# An antibody Fv against a Thermofilum DUF86 protein

The target is a DUF86 domain-containing protein from Thermofilum. The site is a short loop and its neighbouring helices, where hydrophobic side chains lie among acidic ones.

Target sequence: MTSPGEPRINKEYVLSVVAEARDSISFVKKVSQKPFDSLSDAEKYAIRYHLIIIAEALASIALHLCRNMLSQRPETPSHAVRLLADNNIIPGEVAEDILRFLRMRNLLVHRYWTVDDRKIYENIKSDFNSIENFLEVVLEIVRGEI

Starting Fv: VH: QVQLQHSGGGLEQPGGSLRISCAASGFTFSNYQFSWVRQAPGKGLQWVSTIWVAPSYTHYADSVRGRFTVSRDTSKNMVYLQMNSLRVEDTALYYCVKMQYKTEFWGQGTLVTVSS VL: DIQMTQSPATLSVSPGETVTLSCRASQSIFSYRAWYRHKAGQAPMILVSGTSTLGSGAPARFSGSGYGTEFTLTITSLQSEDFAVYYCLQQFSERQTFGQGTKVEVK

This is the structural model for those sequences.
């Protein structure tokens, strides 16, 4: 084919995925207001579950934007995130934070690996700043103004 | 055929204000980020400001933060740089830059001169 | 802000030579950098971005390498249009910074 056409973002899909991610971020923020040592095991697993939901949402959005804004089909979510940065959709700093978060998701789903919940808990606030910035970029795109 | 056409340059006094602009054509304006880059006489390139794909996502060099505002008007395909509280060191050739995968499109630049 | 330090400041060379320009970042920027050629009276031209992606329209004699804090631009077989000033730019941070430039001039 010749030049790529205009991007065709599925607005309803993207908005629903962003909403799901924001709900999970809100849950984790609420639970993480108390000290790590006061968390129950049930709360630790709930945090893990919601972090996985957030990571899956980020992956789905990144792949969707690459396909529909950049006309590219990266094979992995990590490659998708790098492509968004390479195309100046997001800064490299934001991309590297998201990539670190996606790698953390892989640790959470691998049943044979030890998970350091305390280290994850200590990094949550910093990780969420970059994720929320990315989600705001996505919302601005979807609003059709960009 | 992406084209970036500058306007709004000129002479201003220290403490004054000036708005420079960049008219964009040949692409979907709202899908890409834009930067302002300047070059003072006899100096190198200096990044000034970026407005990202999300129009409220803007960043500025320390030397212009609080004085300059980057914005866009999608309905007019325009990118603006509002420069307030101008200083002599803001004297430069100002370029508007659009990034696209593997390519960048640069305007020809507009000269801003700040002198008393 | 991340400082980008280019070396050398000036390089005197003959056409046809192969040269290597250096850029050092004050902290890791991974591979989020670009190289530009800037000839007087013209807009800058992107040569290399990312890990080693050649810019659209950039001649194949340009190549970039590096990761982390140390980056190079290599120009094989210098042509007359390559006598210009070269800049590196970091795009890792939201607040981008150029290096101070390297002037490549005819010997």
């Amino acid at each position: 084919m010749t030049s790529p056409g205009e991007p065709r973002i599925n607005k309803e899909y993207v908005l629903s995925v962003v909403a799901e991610a924001r709900d999970s971020i809100s849950f984790v923020k609420k639970v993480s207001q108390k000290p790590f040592d006061s968390l129950s095991d049930a709360e630790k697993y709930a945090i893990r579950y919601h972090l996985i939901i957030i990571a899956e949402a980020l992956a789905s959005i990144a792949l969707h934007l690459c396909r529909n804004m950049l006309s590219q089909r990266p094979e992995t979510p990590s490659h998708a995130v790098r492509l968004l940065a390479d195309n100046n959709i997001i800064p490299g700093e934001v991309a590297e934070d998201i990539l670190r978060f996606l790698r953390m998701r892989n640790l959470l789903v691998h049943r044979y690996w030890t998970v350091d919940d305390r280290k994850i808990y200590e990094n949550i606030k910093s990780d969420f700043n970059s994720i929320e910035n990315f989600l705001e970029v996505v919302l601005e795109i979807v609003r059709g103004e960009i | 055929q992406v084209q970036l056409q500058h306007s709004g340059g000129g002479l201003e006094q220290p403490g004054g204000s000036l708005r420079i602009s960049c008219a964009a054509s040949g692409f979907t304006f709202s899908n890409y980020q834009f930067s302002w880059v300047r070059q003072a006489p006899g100096k190198g390139l200096q990044w000034v400001s970026t407005i990202w794909v999300a129009p409220s996502y803007t960043h500025y060099a320390d030397s212009v933060r609080g004085r300059f505002t980057v914005s866009r008007d999608t309905s007019k395909n325009m990118v603006y740089l509002q420069m307030n509280s101008l200083r002599v060191e803001d004297t430069a050739l100002y370029y508007c830059v659009k990034m696209q995968y593997k390519t960048e499109f640069w305007g020809q630049g507009t000269l801003v001169t700040v002198s008393s | 802000d991340i400082q980008m330090t280019q070396s050398p400041a000036t390089l005197s060379v003959s056409p046809g030579e192969t040269v290597t320009l250096s850029c050092r970042a004050s902290q890791s920027i991974f591979s989020y950098r670009a190289w530009y050629r800037h000839k007087a009276g013209q807009a800058p031209m992107i040569l290399v971005s990312g890990t080693s992606t050649l810019g659209s329209g950039a001649p194949a004699r340009f190549s970039g390498s590096g990761y982390g804090t140390e980056f190079t631009l290599t120009i094989t077989s210098l042509q007359s249009e390559d006598f210009a000033v070269y800049y590196c730019l970091q795009q890792f941070s939201e607040r981008q910074t150029f290096g101070q430039g390297t002037k490549v001039e005819v010997k």

Nothing here has been assayed: structures and effects on binding are all predictions. Numbering runs sequentially along each chain, not by an antibody scheme. Each design is built on the template, meaning the best design so far.

## CDR-H2 and its neighbouring loops

The first design is heavy-chain V53D + light-chain Y32N. The valine, in CDR-H2, rests against target I141 and I146. The tyrosine, in CDR-L1, lies over target A85, G92 and E96 and hydrogen-bonds to that glutamate. This variant's predicted binding is much weaker than the template's, and no reliable pose emerges. A carboxylate probably suits the isoleucines poorly, and asparagine lacks the tyrosine's reach, so either edit could be responsible.

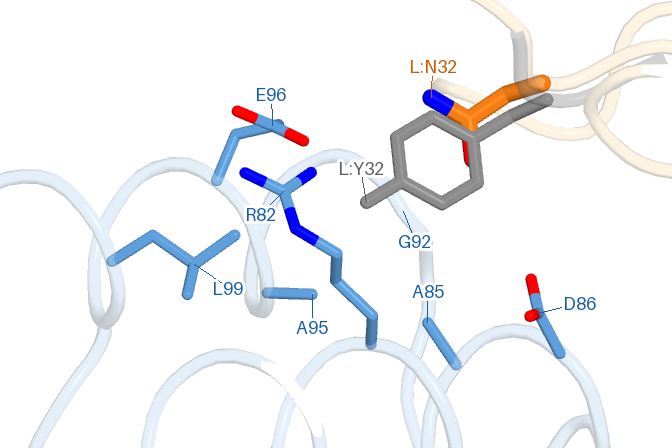
Light-chain Y32N is overlaid on the template's pose near target A85, G92 and E96, with the old side chain gray, the new one orange and target residues blue. Each close-up shows one of several predicted models, with close polar atoms joined by dashes; the description keeps to bonds found in a majority of the models.

Next comes heavy-chain P55Y + light-chain Y32F. The proline touches target E140 and I146, while the tyrosine supplies its hydrogen bond to target E96. Against the template, the prediction is far worse, with no dependable placement of the Fv. Phenylalanine keeps the ring but loses the hydroxyl, which may matter, although replacing proline could equally disturb the shape of CDR-H2.

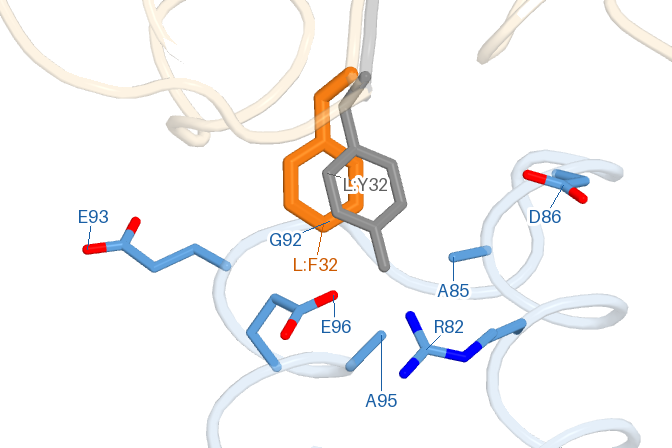
Light-chain Y32F is overlaid on the template's pose beside target A85, G92 and E96.

Heavy-chain S30K + W52V changes a serine touching target I146 and a tryptophan spanning the target loop from N88 to P91. The computed outcome is strongly negative for binding, and the complex is too uncertain to read contacts from. Valine probably cannot cover the loop as an indole does, though the lysine's effect cannot be separated out.

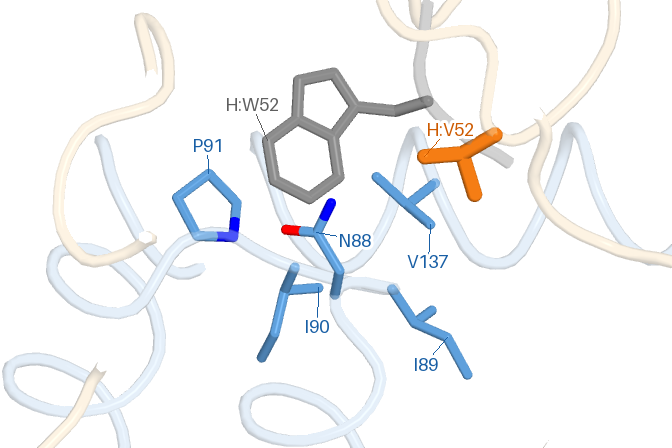
Heavy-chain W52V is shown with target N88, I89, I90 and P91.

## The light-chain loops and CDR-H2

Light-chain Q91R + E94S alters CDR-L3, where the glutamine shares a backbone hydrogen bond with target G92 and the glutamate leans on target P91. Set against the template, its predicted binding is superior, and both edits are carried forward. The arginine preserves the backbone bond, while the serine keeps the proline contact and adds a backbone hydrogen bond to target E93. Removing an acid and adding a base plausibly suits the surface around target E93 and E96, but neither edit is tested alone.

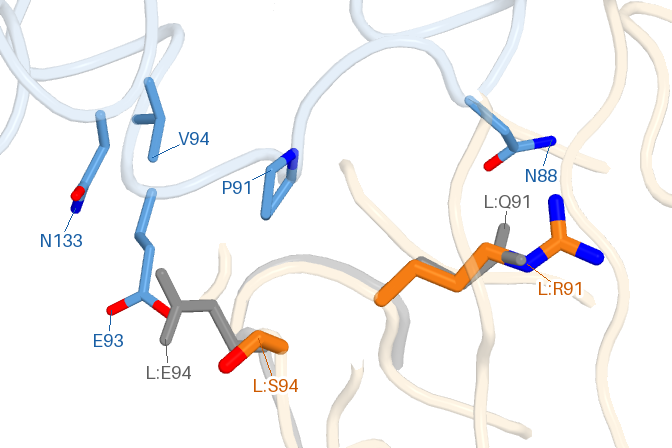
Light-chain Q91R + E94S is shown with target N88, P91 and E93.

On this new template, heavy-chain S56T + light-chain F30L replaces a serine hydrogen-bonded to target E140 and a phenylalanine lying against target E96. Interaction with the target is predicted to be disfavoured. The threonine loses the hydrogen bonding and only grazes target E136, whereas the leucine still reaches target E96. Heavy-chain Y57 also leaves target P91, and light-chain F92 leaves target E96. An added methyl may upset the serine's close fit, or the leucine may offer too little surface.

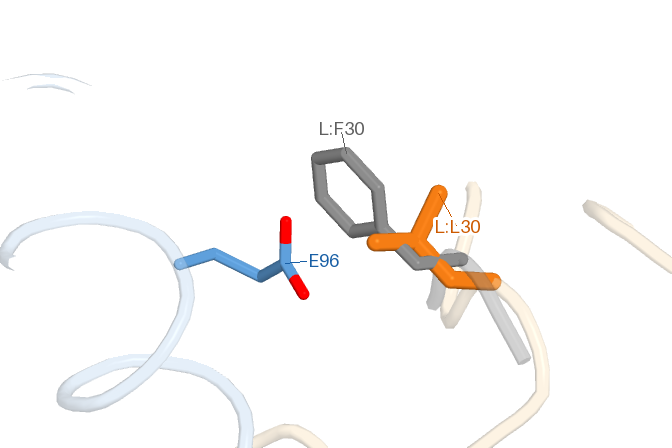
Light-chain F30L is shown beside target E96.

Heavy-chain W52I + light-chain S94Y edits the tryptophan covering target N88 to P91 and the serine meeting target P91 and E93. Modelled binding is much weaker than the template's, and no trustworthy pose is found. As with valine, a branched aliphatic side chain seems a poor substitute for the indole, though the bulky tyrosine might also crowd the target loop.

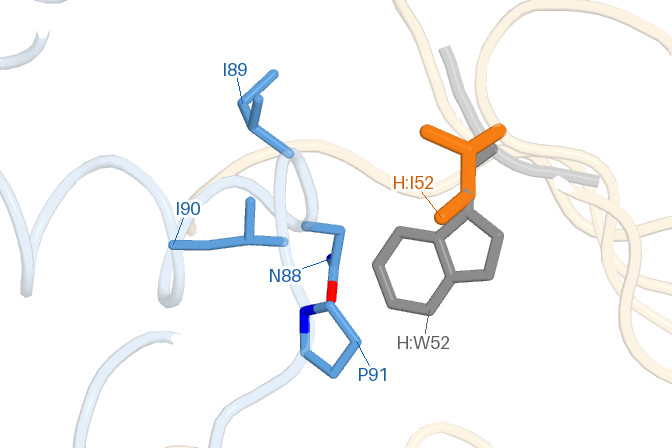
Heavy-chain W52I is overlaid on the template's pose along target N88 to P91.

## The target helix around V137

In heavy-chain T28I + A54S, the threonine has no lasting target contact, while the alanine sits against target V137 and E140. Relative to the template, the prediction is worse. The isoleucine also finds no partner and the serine merely brushes target E136 and E140, although light-chain R91 gains a hydrogen bond to target N88. The likeliest reading is that a hydroxyl spoils a small nonpolar contact, but the alanine edit is not isolated.

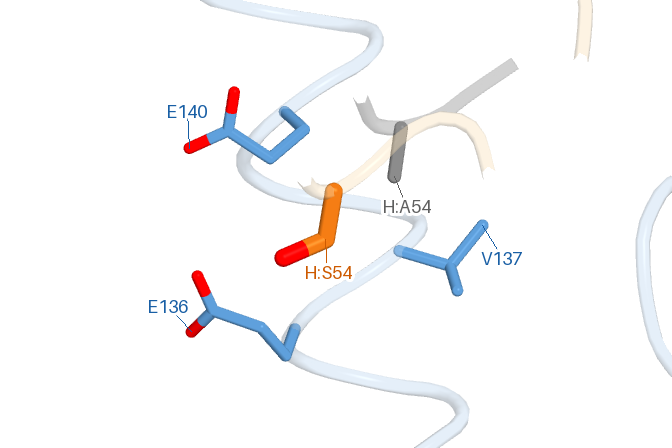
Heavy-chain A54S is shown with target E136, V137 and E140.

Heavy-chain Y57R + light-chain Y32G replaces a ring lying on target P91 and V137, along with the tyrosine bonded to target E96. The computed effect on binding is sharply negative, leaving no credible pose. Glycine removes the side chain altogether and arginine brings charge to a hydrophobic patch, so both are plausible causes.

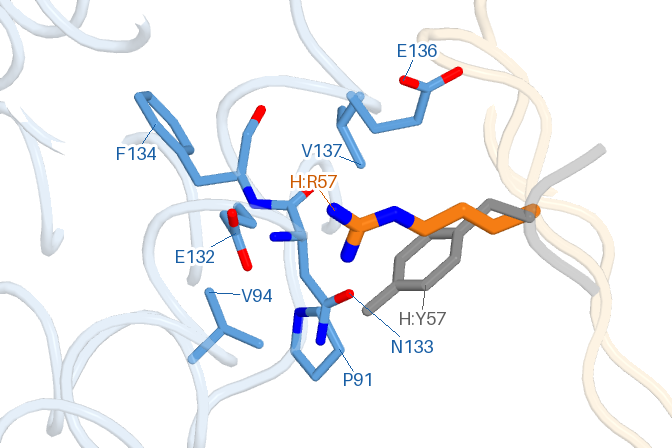
Heavy-chain Y57R is overlaid on the template's pose near target P91, N133 and V137.

Heavy-chain Y57L + light-chain S93D changes that same ring on target P91 and V137, plus a serine just reaching target E93. Compared with the template, predicted binding is inferior. The Fv shifts, the leucine only skims target N133, and the aspartate ends up near target E93. Lost aromatic packing and repulsion between acids probably share the cost.

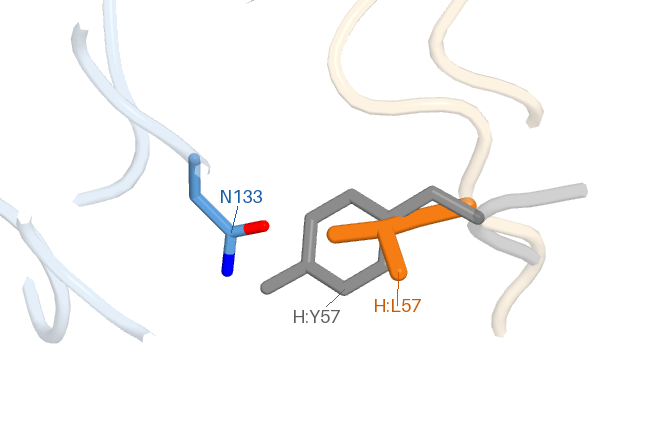
Heavy-chain Y57L is shown near target N133, with the template overlaid on the variant's pose.

## CDR-H3 and CDR-L2

Heavy-chain Y101L + light-chain G50K replaces a CDR-H3 tyrosine resting on target D86 and N87 and a CDR-L2 glycine with no regular partner. Interaction with the target is predicted to be favoured, and this design becomes the template. The leucine makes a backbone hydrogen bond to target N88, the lysine forms a salt bridge with target D86, and light-chain T51 settles against that aspartate. Light-chain R91 loses its backbone bond to target G92. Charge pairing is an attractive explanation, with the smaller leucine perhaps making room, but the gain belongs to the pair.

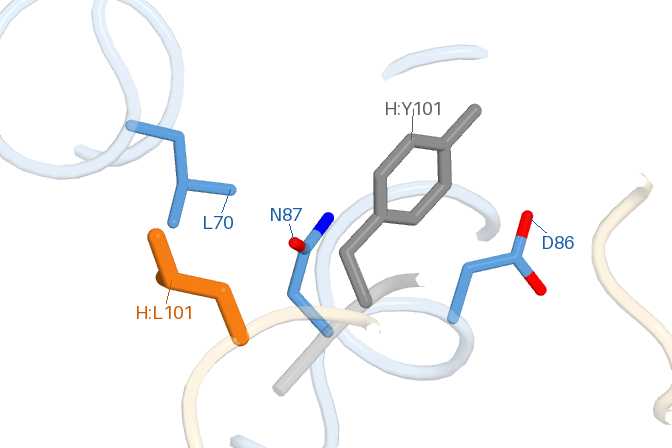
Heavy-chain Y101L is shown with target L70, D86 and N87.

## CDR-L3 and the tip of CDR-H2

Heavy-chain F34E + light-chain F92L replaces a phenylalanine in each chain. The heavy-chain one has no persistent target contact; the light-chain one covers target G92, E93 and E96, with backbone bonds to G92 and E93. Predicted binding is on par with the template's, so neither edit is kept. The glutamate stays out of contact, and the leucine retains target G92 and E93 but loses the E96 contact and G92 bond.

Elsewhere, heavy-chain Y32 gains target M69 and I141, and heavy-chain V53 gains target V137. Heavy-chain S56 loses its bond to target E140, and light-chain S94 leaves target P91. These changes may simply cancel.

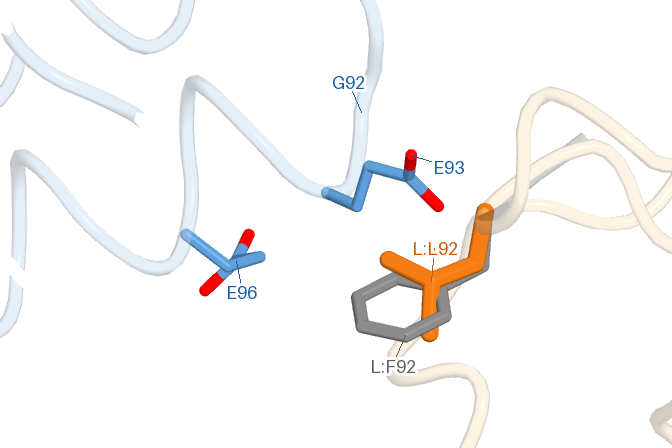
Light-chain F92L is shown with target G92, E93 and E96.

In heavy-chain P55I + light-chain R95P, the proline being replaced now only grazes target E140 and E145, and the arginine has no stable contact. Against the template, the prediction is far worse. The isoleucine meets target M69 and I141 in a shifted pose, while the new proline finds no partner. Heavy-chain Y57 gains packing against target E140 and light-chain K50 against target D86, but heavy-chain W52 comes off target N88, I90 and P91. Removing or introducing proline may reshape the binding loops.

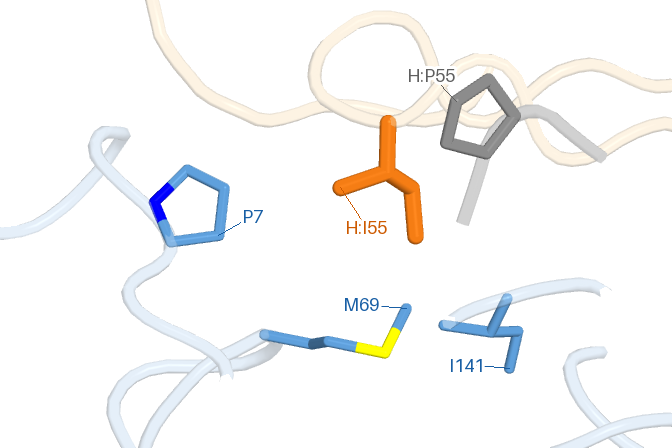
Heavy-chain P55I is shown near target P7, M69 and I141, with the template overlaid on the variant's pose.

Heavy-chain Q33I + P55I pairs the same proline edit with replacement of a glutamine touching target N88. The computed outcome is again strongly negative. The isoleucine at 33 keeps that contact, the one at 55 reaches target V137 and E140, and light-chain K50 gains packing against target D86. However, heavy-chain A54 loses target V137, heavy-chain S56 its bond to target E140, and light-chain S94 its contact with target P91. Every design replacing this proline fares badly, suggesting a role in loop shape, though each carries another edit.

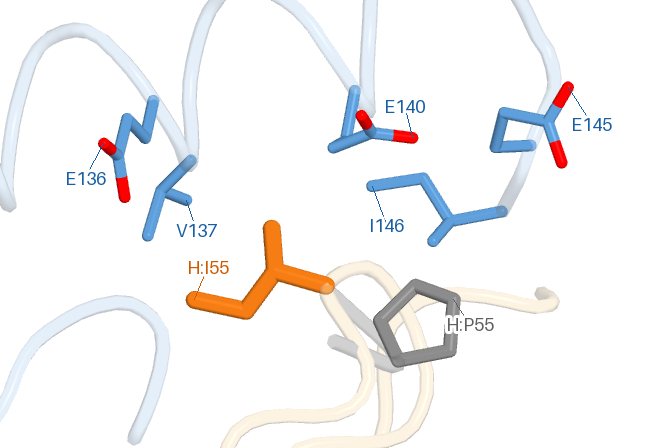
Heavy-chain P55I is shown with target V137, E140 and I146.

Light-chain F30Y + F92L changes rings that both touch target E96, the latter also covering target G92 and E93. Set beside the template, its predicted binding is greatly inferior. The tyrosine still meets target E96, and the leucine keeps target G92 and E93, with a backbone bond to E93. The earlier flat result with light-chain F92L casts suspicion on the tyrosine or the combination, but the contacts do not explain so large a drop.

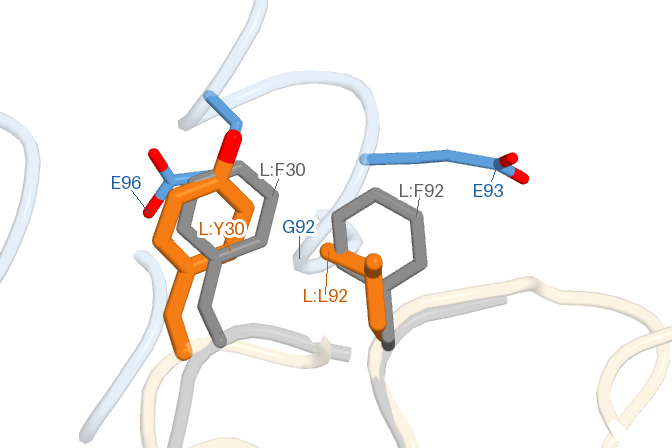
Light-chain F30Y + F92L is shown with target G92, E93 and E96.

## The whole interface

The best design carries heavy-chain Y101L and light-chain G50K + Q91R + E94S. It is predicted to bind far better than the start, with moderate confidence in the modelled interface.

Final Fv: VH: QVQLQHSGGGLEQPGGSLRISCAASGFTFSNYQFSWVRQAPGKGLQWVSTIWVAPSYTHYADSVRGRFTVSRDTSKNMVYLQMNSLRVEDTALYYCVKMQLKTEFWGQGTLVTVSS VL: DIQMTQSPATLSVSPGETVTLSCRASQSIFSYRAWYRHKAGQAPMILVSKTSTLGSGAPARFSGSGYGTEFTLTITSLQSEDFAVYYCLQRFSSRQTFGQGTKVEVK

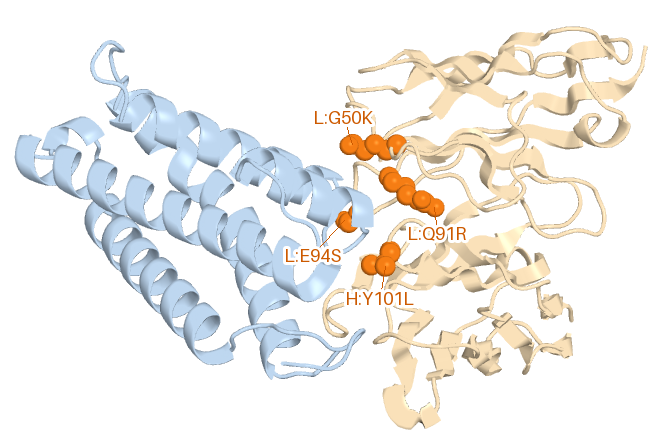
The final complex shows the target in pale blue and the Fv in pale orange, with side chains that differ from the start as orange spheres.

The predictions favour aromatic heavy-chain W52 and Y57 around target P91, small nonpolar heavy-chain V53 and A54 near target I141 and V137, and heavy-chain P55 beside an S56 that bonds to target E140. They also favour light-chain F30 and Y32 against target E96, with the tyrosine's hydroxyl intact, and CDR-L3 backbone bonds to target G92 and E93.

Facing the target's acids, they prefer a more positive light chain, with lysine at 50, arginine at 91 and serine at 94, alongside leucine at heavy-chain 101. As far as paired edits can show, they argue against shrinking the central aromatics, replacing the CDR-H2 proline, making its nonpolar contacts polar, or placing an acid beside target E93.